Side-chain swaps in a nanobody against a Post-SET domain-containing protein

The target was a Post-SET domain-containing protein from Mucoromycota, or possibly one domain of it: MPATYTKEDTITDAEAVKKAYKPTHPGLFEVVYAEGSFNSELVASKDYKKDEVIVVVEGTTPGPKKYTSVQVSRDLHIELNSDLVFLNHSCDPSVSLDTDKMQLIANRDIKKGGPLTFFYPSSEWEMDQSFPCWCGAEKCSKSIQGAKYLSAETMDRYYVTSHIRELLNERGPEAAVAPPKKTT

The starting binder was a nanobody of 121 residues: QVQLVETGGGLVQPGGSLRLSCTASGFLFEDYVMNWVRQAPGKGLEWLSGISGSGGNTYYADSVKGRFTISRDNAKNTLYLQMNSLQPDDTAVYFCARQVAGGSPYAFNYWGQGTQVTVSS

The predicted pose of the binder on its target:
Amino acid sequence: MPATYTKEDTITDAEAVKKAYKPTHPGLFEVVYAEGSFNSELVASKDYKKDEVIVVVEGTTPGPKKYTSVQVSRDLHIELNSDLVFLNHSCDPSVSLDTDKMQLIANRDIKKGGPLTFFYPSSEWEMDQSFPCWCGAEKCSKSIQGAKYLSAETMDRYYVTSHIRELLNERGPEAAVAPPKKTT
Amino acid sequence: QVQLVETGGGLVQPGGSLRLSCTASGFLFEDYVMNWVRQAPGKGLEWLSGISGSGGNTYYADSVKGRFTISRDNAKNTLYLQMNSLQPDDTAVYFCARQVAGGSPYAFNYWGQGTQVTVSS
Repeated sequence: MPATYTKEDTITDAEAVKKAYKPTHPGLFEVVYAEGSFNSELVASKDYKKDEVIVVVEGTTPGPKKYTSVQVSRDLHIELNSDLVFLNHSCDPSVSLDTDKMQLIANRDIKKGGPLTFFYPSSEWEMDQSFPCWCGAEKCSKSIQGAKYLSAETMDRYYVTSHIRELLNERGPEAAVAPPKKTT
Repeated sequence: QVQLVETGGGLVQPGGSLRLSCTASGFLFEDYVMNWVRQAPGKGLEWLSGISGSGGNTYYADSVKGRFTISRDNAKNTLYLQMNSLQPDDTAVYFCARQVAGGSPYAFNYWGQGTQVTVSS
């Protein structure tokens, strides 16, 4: 039986990791490992057209809320158990993760080698680990804490899964006030 | 394989100007935020400027705002830094750096070898 998938966040020898690496979805996308912490990314292995279903997400397991899991309903998180866990966040995402149909869908034409990114608040109400964002998007949210902390106007610019749409309707149009943050 | 090559460094007098170039290959240049970073002798790395993949958004450290201008030509896979009003404190090796796709700040996963800029009489 195959071993449990483990995400490698800190890479000390990228050549060794690349040599041993076997993509979980050959021909569709692959991880580009880079030395350092959180420097790796997921890239397309072929061209995709806007609205193309890149993959149907399979092999997931229920799990606790953590930075590697994805919220798929109001009360459920799953582990992706594949290279899909390397999907980085972007406020100008190249793909959408549809957690109702469990599909990864291109938001635009993507050339082979192009990065695959999705908007994390599209499926995550409250992030386990919020982070500042420097993705370079024109309307970058600058702080990614989950959909709870973004206005309805902001969320209307993105694909949004059904459980997030329901929670936004219940909350109302204004973003919740985020907890006070630590100084750094 | 990803490669970034800086050119355009050299010796310049105080008050002078230089234009640095960084030629990129091995990746879809227009999909990535690109950055300039410098390292003065005996000092750590100092981030200077960044530019979005389209070129529509630019960012500057306070130390260079108004004097340096970042730009890119995606048709030529080239990143630029126009440096004006150079002073001795600008003496450093200047690096071109590619930002990881996505939102993580200061996550630069590929670097050029750098080009030396020396500002002195």

All structures and outcomes were computed rather than measured, with binding predicted from modelled interfaces. Residues were numbered sequentially along each chain, not by an antibody scheme.

The site consisted mostly of target loops, around Asn39, Asn88, Pro115 and Trp134, together with Glu41 on a strand. The binder's CDR1 lay against Pro115, CDR2 met Gly136, and CDR3 reached from Asn39 and Glu41 to Trp134. Each step applied one or more swaps to the running best and was compared with it.

The first step was Gly103→Leu in CDR3, where the glycine made backbone-to-backbone hydrogen bonds with target His89 and Trp134. It was flagged for a large predicted loss of affinity and discarded. No reliable pose emerged, probably because such a close approach of backbones left little room for a side chain.

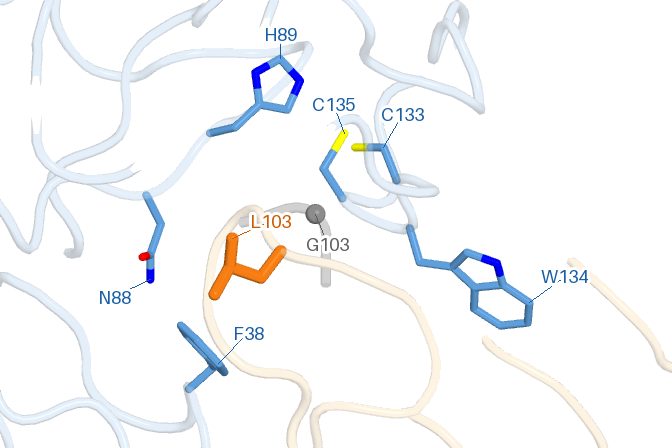
Gly103→Leu, with the old residue in gray, the new in orange, and target residues including His89 and Trp134 in blue. Each close-up shows one of several predicted models, with close polar atoms joined by dashes; the discussion ignores those that don't recur across predictions.

The next step paired Val100→Ser with Phe108→Asn in CDR3. The valine rested on target Asn39, which the phenylalanine only grazed. The pair compromised predicted affinity and was dropped. The model could not place this variant with confidence. Losing nonpolar bulk may have loosened the loop, though neither swap was isolated.

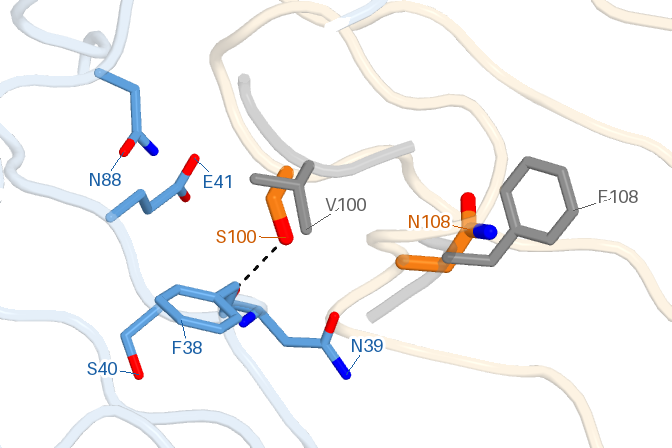
Val100→Ser and Phe108→Asn, with target Phe38, Asn39 and Glu41.

Asp31→Lys changed a CDR1 residue lying against target Pro115. In the prediction, this mutant looked like a large step backward and was set aside. Its binding mode was unresolved. Reversing the charge near target Lys111 could have introduced repulsion.

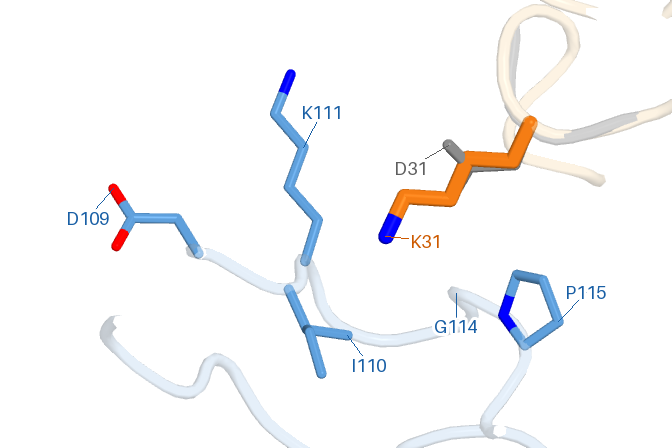
Asp31→Lys laid onto the earlier pose, with target Asp109, Lys111 and Pro115.

Glu30→Arg altered the neighbouring CDR1 residue, which just brushed target Lys111. The binder was now predicted to bind more readily and became the running best. The arginine held no persistent target contact, so no new interaction explained the gain, although a longer-range electrostatic effect was possible.

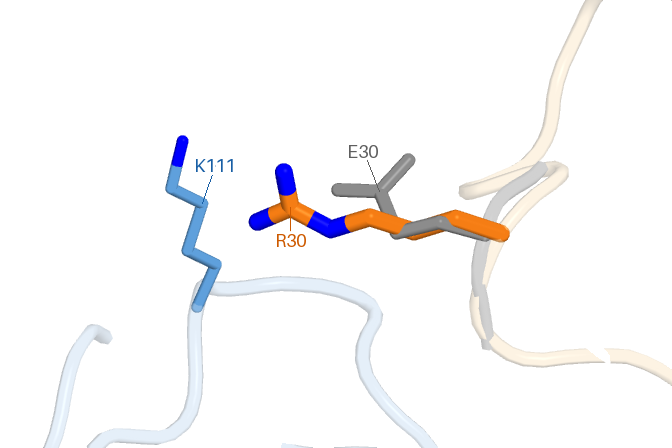
Glu30→Arg, with target Lys111.

Ser104→Pro replaced a CDR3 serine in marginal contact with target Trp134. Predicted affinity was reduced, and the serine stayed. The proline leaned on target Phe38, but binder Val100 and Ala101 no longer packed against target Glu41, and Gly103 lost its hydrogen bond to target His89. Proline's ring restricts the backbone and may have bent the loop out of register.

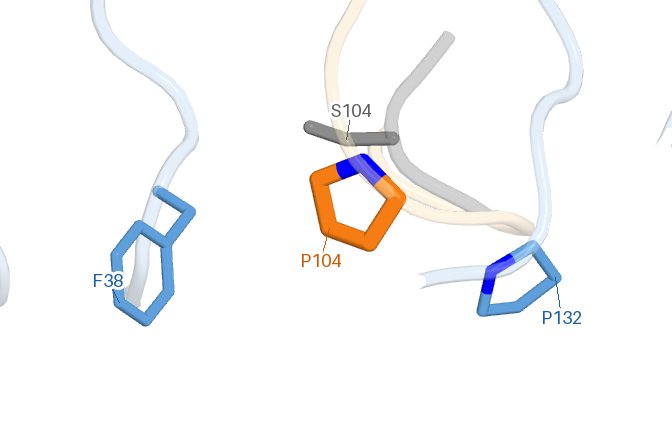
Ser104→Pro, with target Phe38 and Pro132.

Val100→Lys and Ser104→Ile came together. In the running best, the valine sat against target Asn39 and Glu41, while the serine skimmed Trp134. When introduced, these swaps severely impaired modelled binding and were not kept. No dependable pose showed whether lysine could pair with Glu41. Either larger side chain might have crowded the interface.

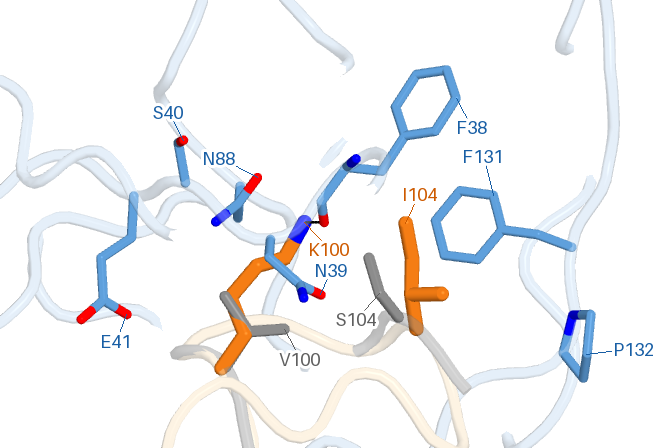
Val100→Lys and Ser104→Ile, with target Asn39, Glu41, Phe131 and Pro132.

Arg30→Asn was combined with Arg98→His. Arg30 had no stable partner, whereas Arg98 in CDR3 formed a salt bridge with target Glu41. The calculation flagged a large affinity loss, so both arginines remained. The variant could not be positioned reliably. Histidine is shorter and mostly neutral, making a broken salt bridge the likelier cause, though the pairing left this unproven.

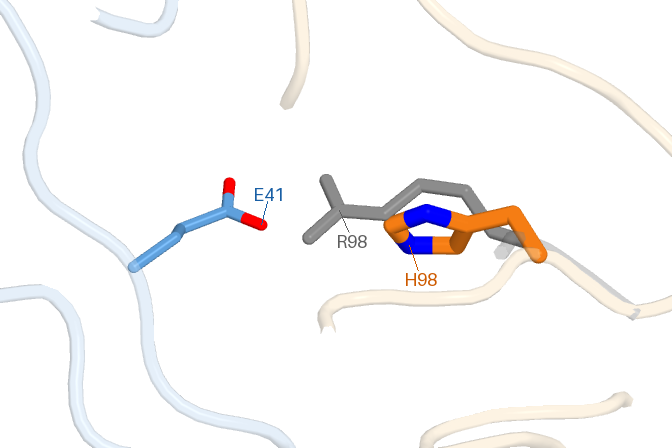
Arg98→His laid onto the earlier pose, with target Glu41.

Asn57→Ile in CDR2 accompanied Tyr106→Leu in CDR3. The asparagine hydrogen-bonded to the backbone of target Gly136 and Ala137 and touched Glu138, and the tyrosine lay on target Trp134. The two swaps boosted predicted affinity and were carried forward. Ile57 gave up the hydrogen bonds but still met Glu138, and Leu106 stayed on Trp134. Binder Ser104 and Pro105 gained packing against target Phe131 and Phe38, respectively, while Val100 lost its contact with target Glu41. The aliphatic replacements may have let CDR3 settle against these aromatic rings, but neither could be credited alone.

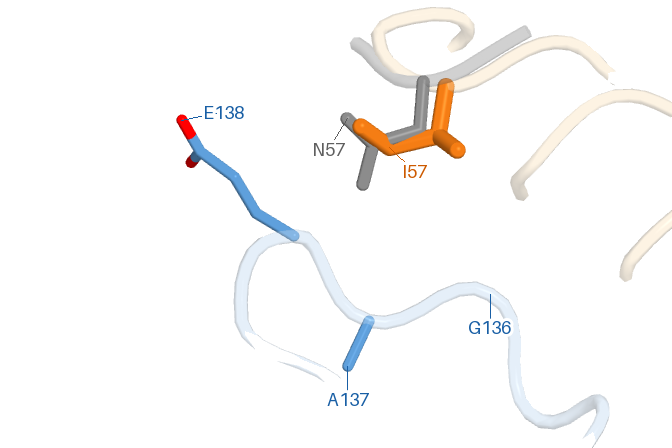
Asn57→Ile, with target Gly136, Ala137 and Glu138.

Ser104→Pro was then applied to this new background, where the serine rested on target Phe131. The mutant looked like a major setback for predicted binding and was discarded. This time no trustworthy pose was found, consistent with a loop that tolerated proline poorly at this position.

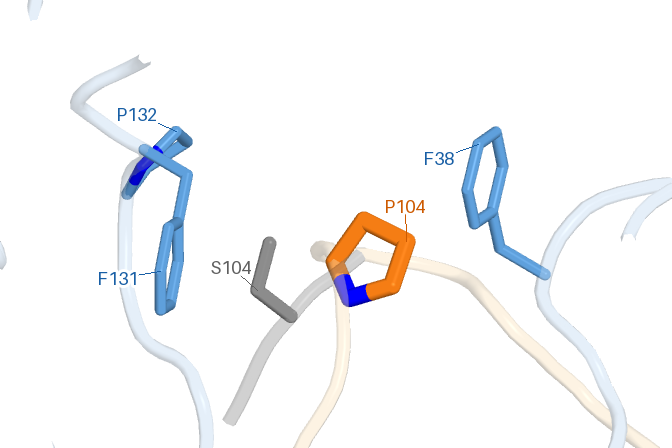
Ser104→Pro, with target Phe38, Phe131 and Pro132.

Another step joined Arg30→Glu to Ser104→Pro, replacing an arginine without a lasting contact and the serine on target Phe131. The binder was predicted to bind far less readily, and the running best stood. Glu30 and Pro104 only grazed target Lys111 and Pro132, respectively. Target Glu41 lost its packing with binder Ala101 and its hydrogen bond with Asn109. Because proline alone had been so costly, loop distortion seemed a sufficient explanation.

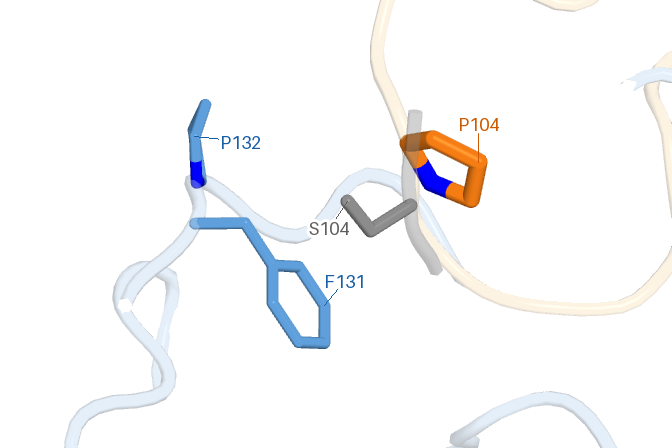
Ser104→Pro, with target Phe131 and Pro132.

Asp31→Trp was paired with Gly102→Asn. The aspartate lay on target Pro115, and the CDR3 glycine lightly touched target Asn88, His89, Ser90, Thr117, Trp134 and Cys135. Computed affinity was sharply reduced, and neither swap was retained. No convincing complex formed in the model. The enclosed glycine probably had no space for a side chain, although the bulky tryptophan could also have contributed.

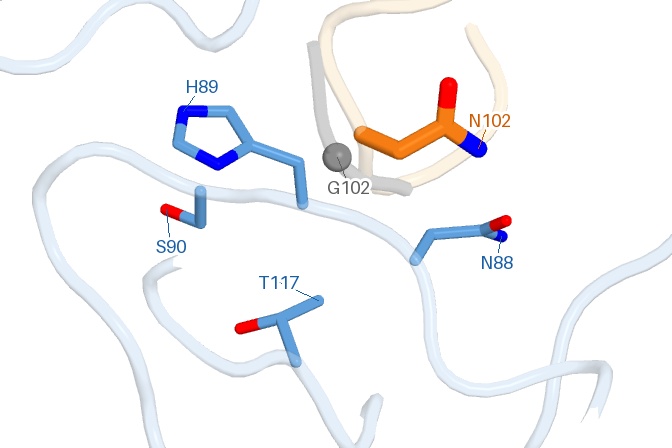
Gly102→Asn, with target Asn88, His89, Ser90 and Thr117.

Val100→Glu replaced the valine resting on target Asn39. In this binder, the swap greatly impaired predicted binding and was dropped. Its contacts could not be established. Repulsion from target Glu41 was plausible, but serine and lysine had also appeared here in poorer variants, suggesting a broader preference for a compact nonpolar residue.

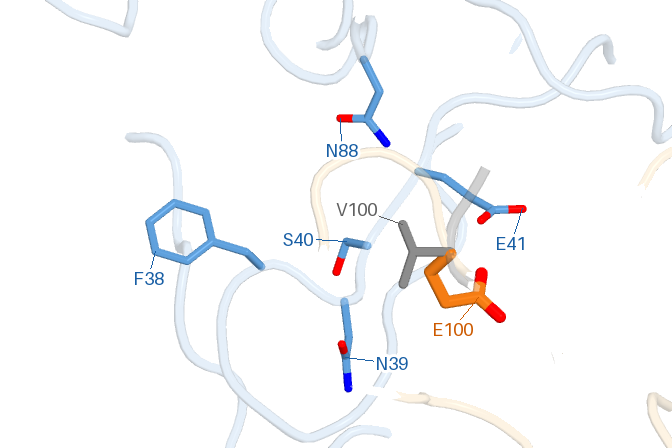
Val100→Glu laid onto the earlier pose, with target Asn39, Glu41 and Asn88.

Arg30→Glu next accompanied Pro105→Tyr. The arginine still lacked a steady partner, and the CDR3 proline sat against target Phe38. The pair was flagged for a predicted affinity gain and became the running best. Glu30 made no lasting contact, while Tyr105 kept the packing on Phe38. Binder Val100 regained target Glu41, and Ser104 left target Phe131 to pack on Asn88 and hydrogen-bond to the His89 backbone. An aromatic partner for Phe38 and a freer backbone were plausible reasons, especially as arginine had earlier been preferred at position 30, but the tyrosine was never tested alone.

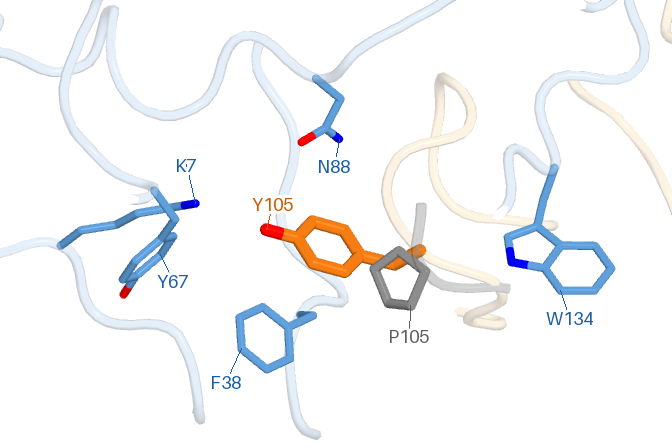
Pro105→Tyr, with target Phe38, Tyr67, Asn88 and Trp134.

Gly103→Val changed the glycine bonded to the backbones of target His89 and Trp134. The swap badly compromised predicted affinity and was not adopted. As with leucine, the pose was uncertain, and crowding was the likely reason.

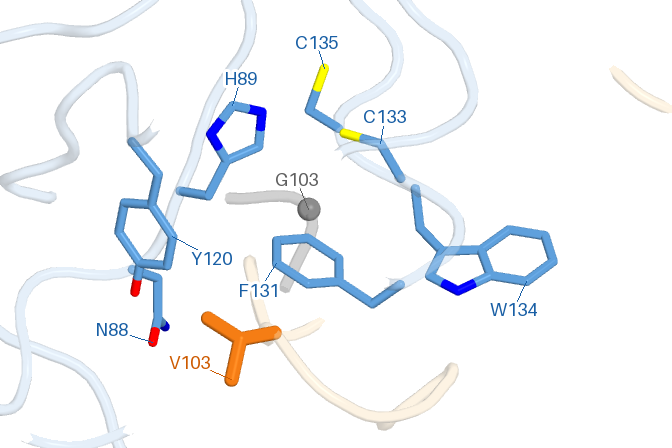
Gly103→Val laid onto the earlier pose, with target His89, Cys133 and Trp134.

Gln99→Tyr was combined with Gly103→Ile in CDR3. The glutamine hydrogen-bonded to the backbone of target Trp134, and the glycine bridged His89 and Trp134. The mutant looked far weaker in the prediction and was discarded. It had no well-defined pose. The single swaps at position 103 suggested that isoleucine could account for the loss, leaving the tyrosine's effect unknown.

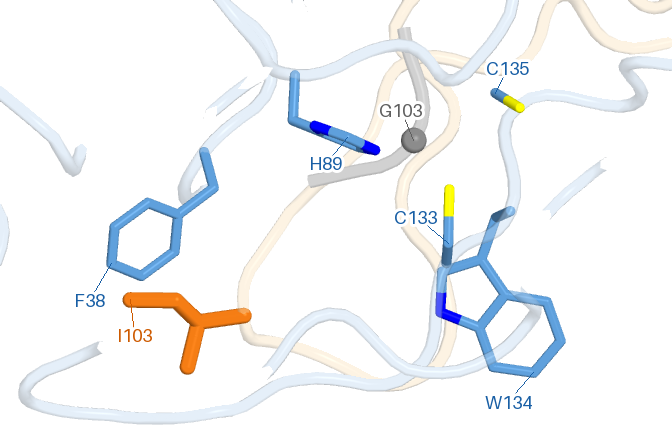
Gly103→Ile laid onto the earlier pose, with target His89, Trp134 and Cys135.

The best design overall carried Asn57→Ile, Pro105→Tyr and Tyr106→Leu, with position 30 back at glutamate. It had a confidently modelled interface and was predicted to bind far better than the start.

Its sequence was: QVQLVETGGGLVQPGGSLRLSCTASGFLFEDYVMNWVRQAPGKGLEWLSGISGSGGITYYADSVKGRFTISRDNAKNTLYLQMNSLQPDDTAVYFCARQVAGGSYLAFNYWGQGTQVTVSS

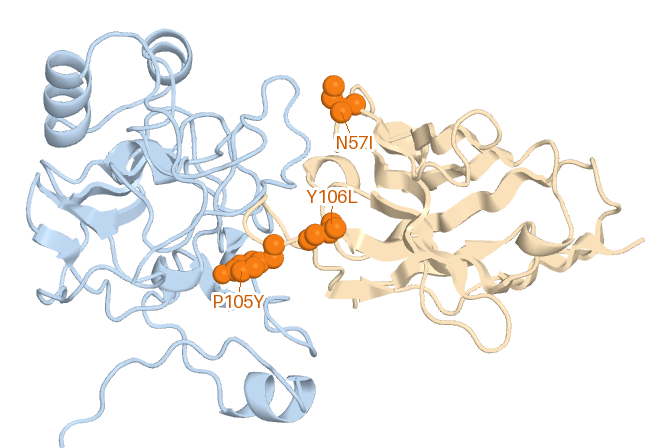
The final complex, with the target in pale blue, the binder in pale orange, and side chains that differ from the start as orange spheres.

Taken together, the predictions favored an interface carried by CDR3. Target Glu41 was held by a salt bridge from binder Arg98 and hydrogen bonds from Tyr32, Asn109 and the Ala101 backbone, with a compact nonpolar Val100 alongside. Glycine at 103, and probably at 102, suited the close approach to target His89 and Trp134, supported by Gln99 and a small, polar Ser104. The favored packing residues, chosen only in combinations, were an aromatic at 105 against target Phe38 and aliphatics at 57 and 106 against target Glu138 and Trp134. In CDR1, aspartate was preferred at 31, while either charge was tolerated at 30. The predictions argued against bulk at 103, proline at 104, charge at 100, lysine at 31 and, less directly, giving up the arginine at 98.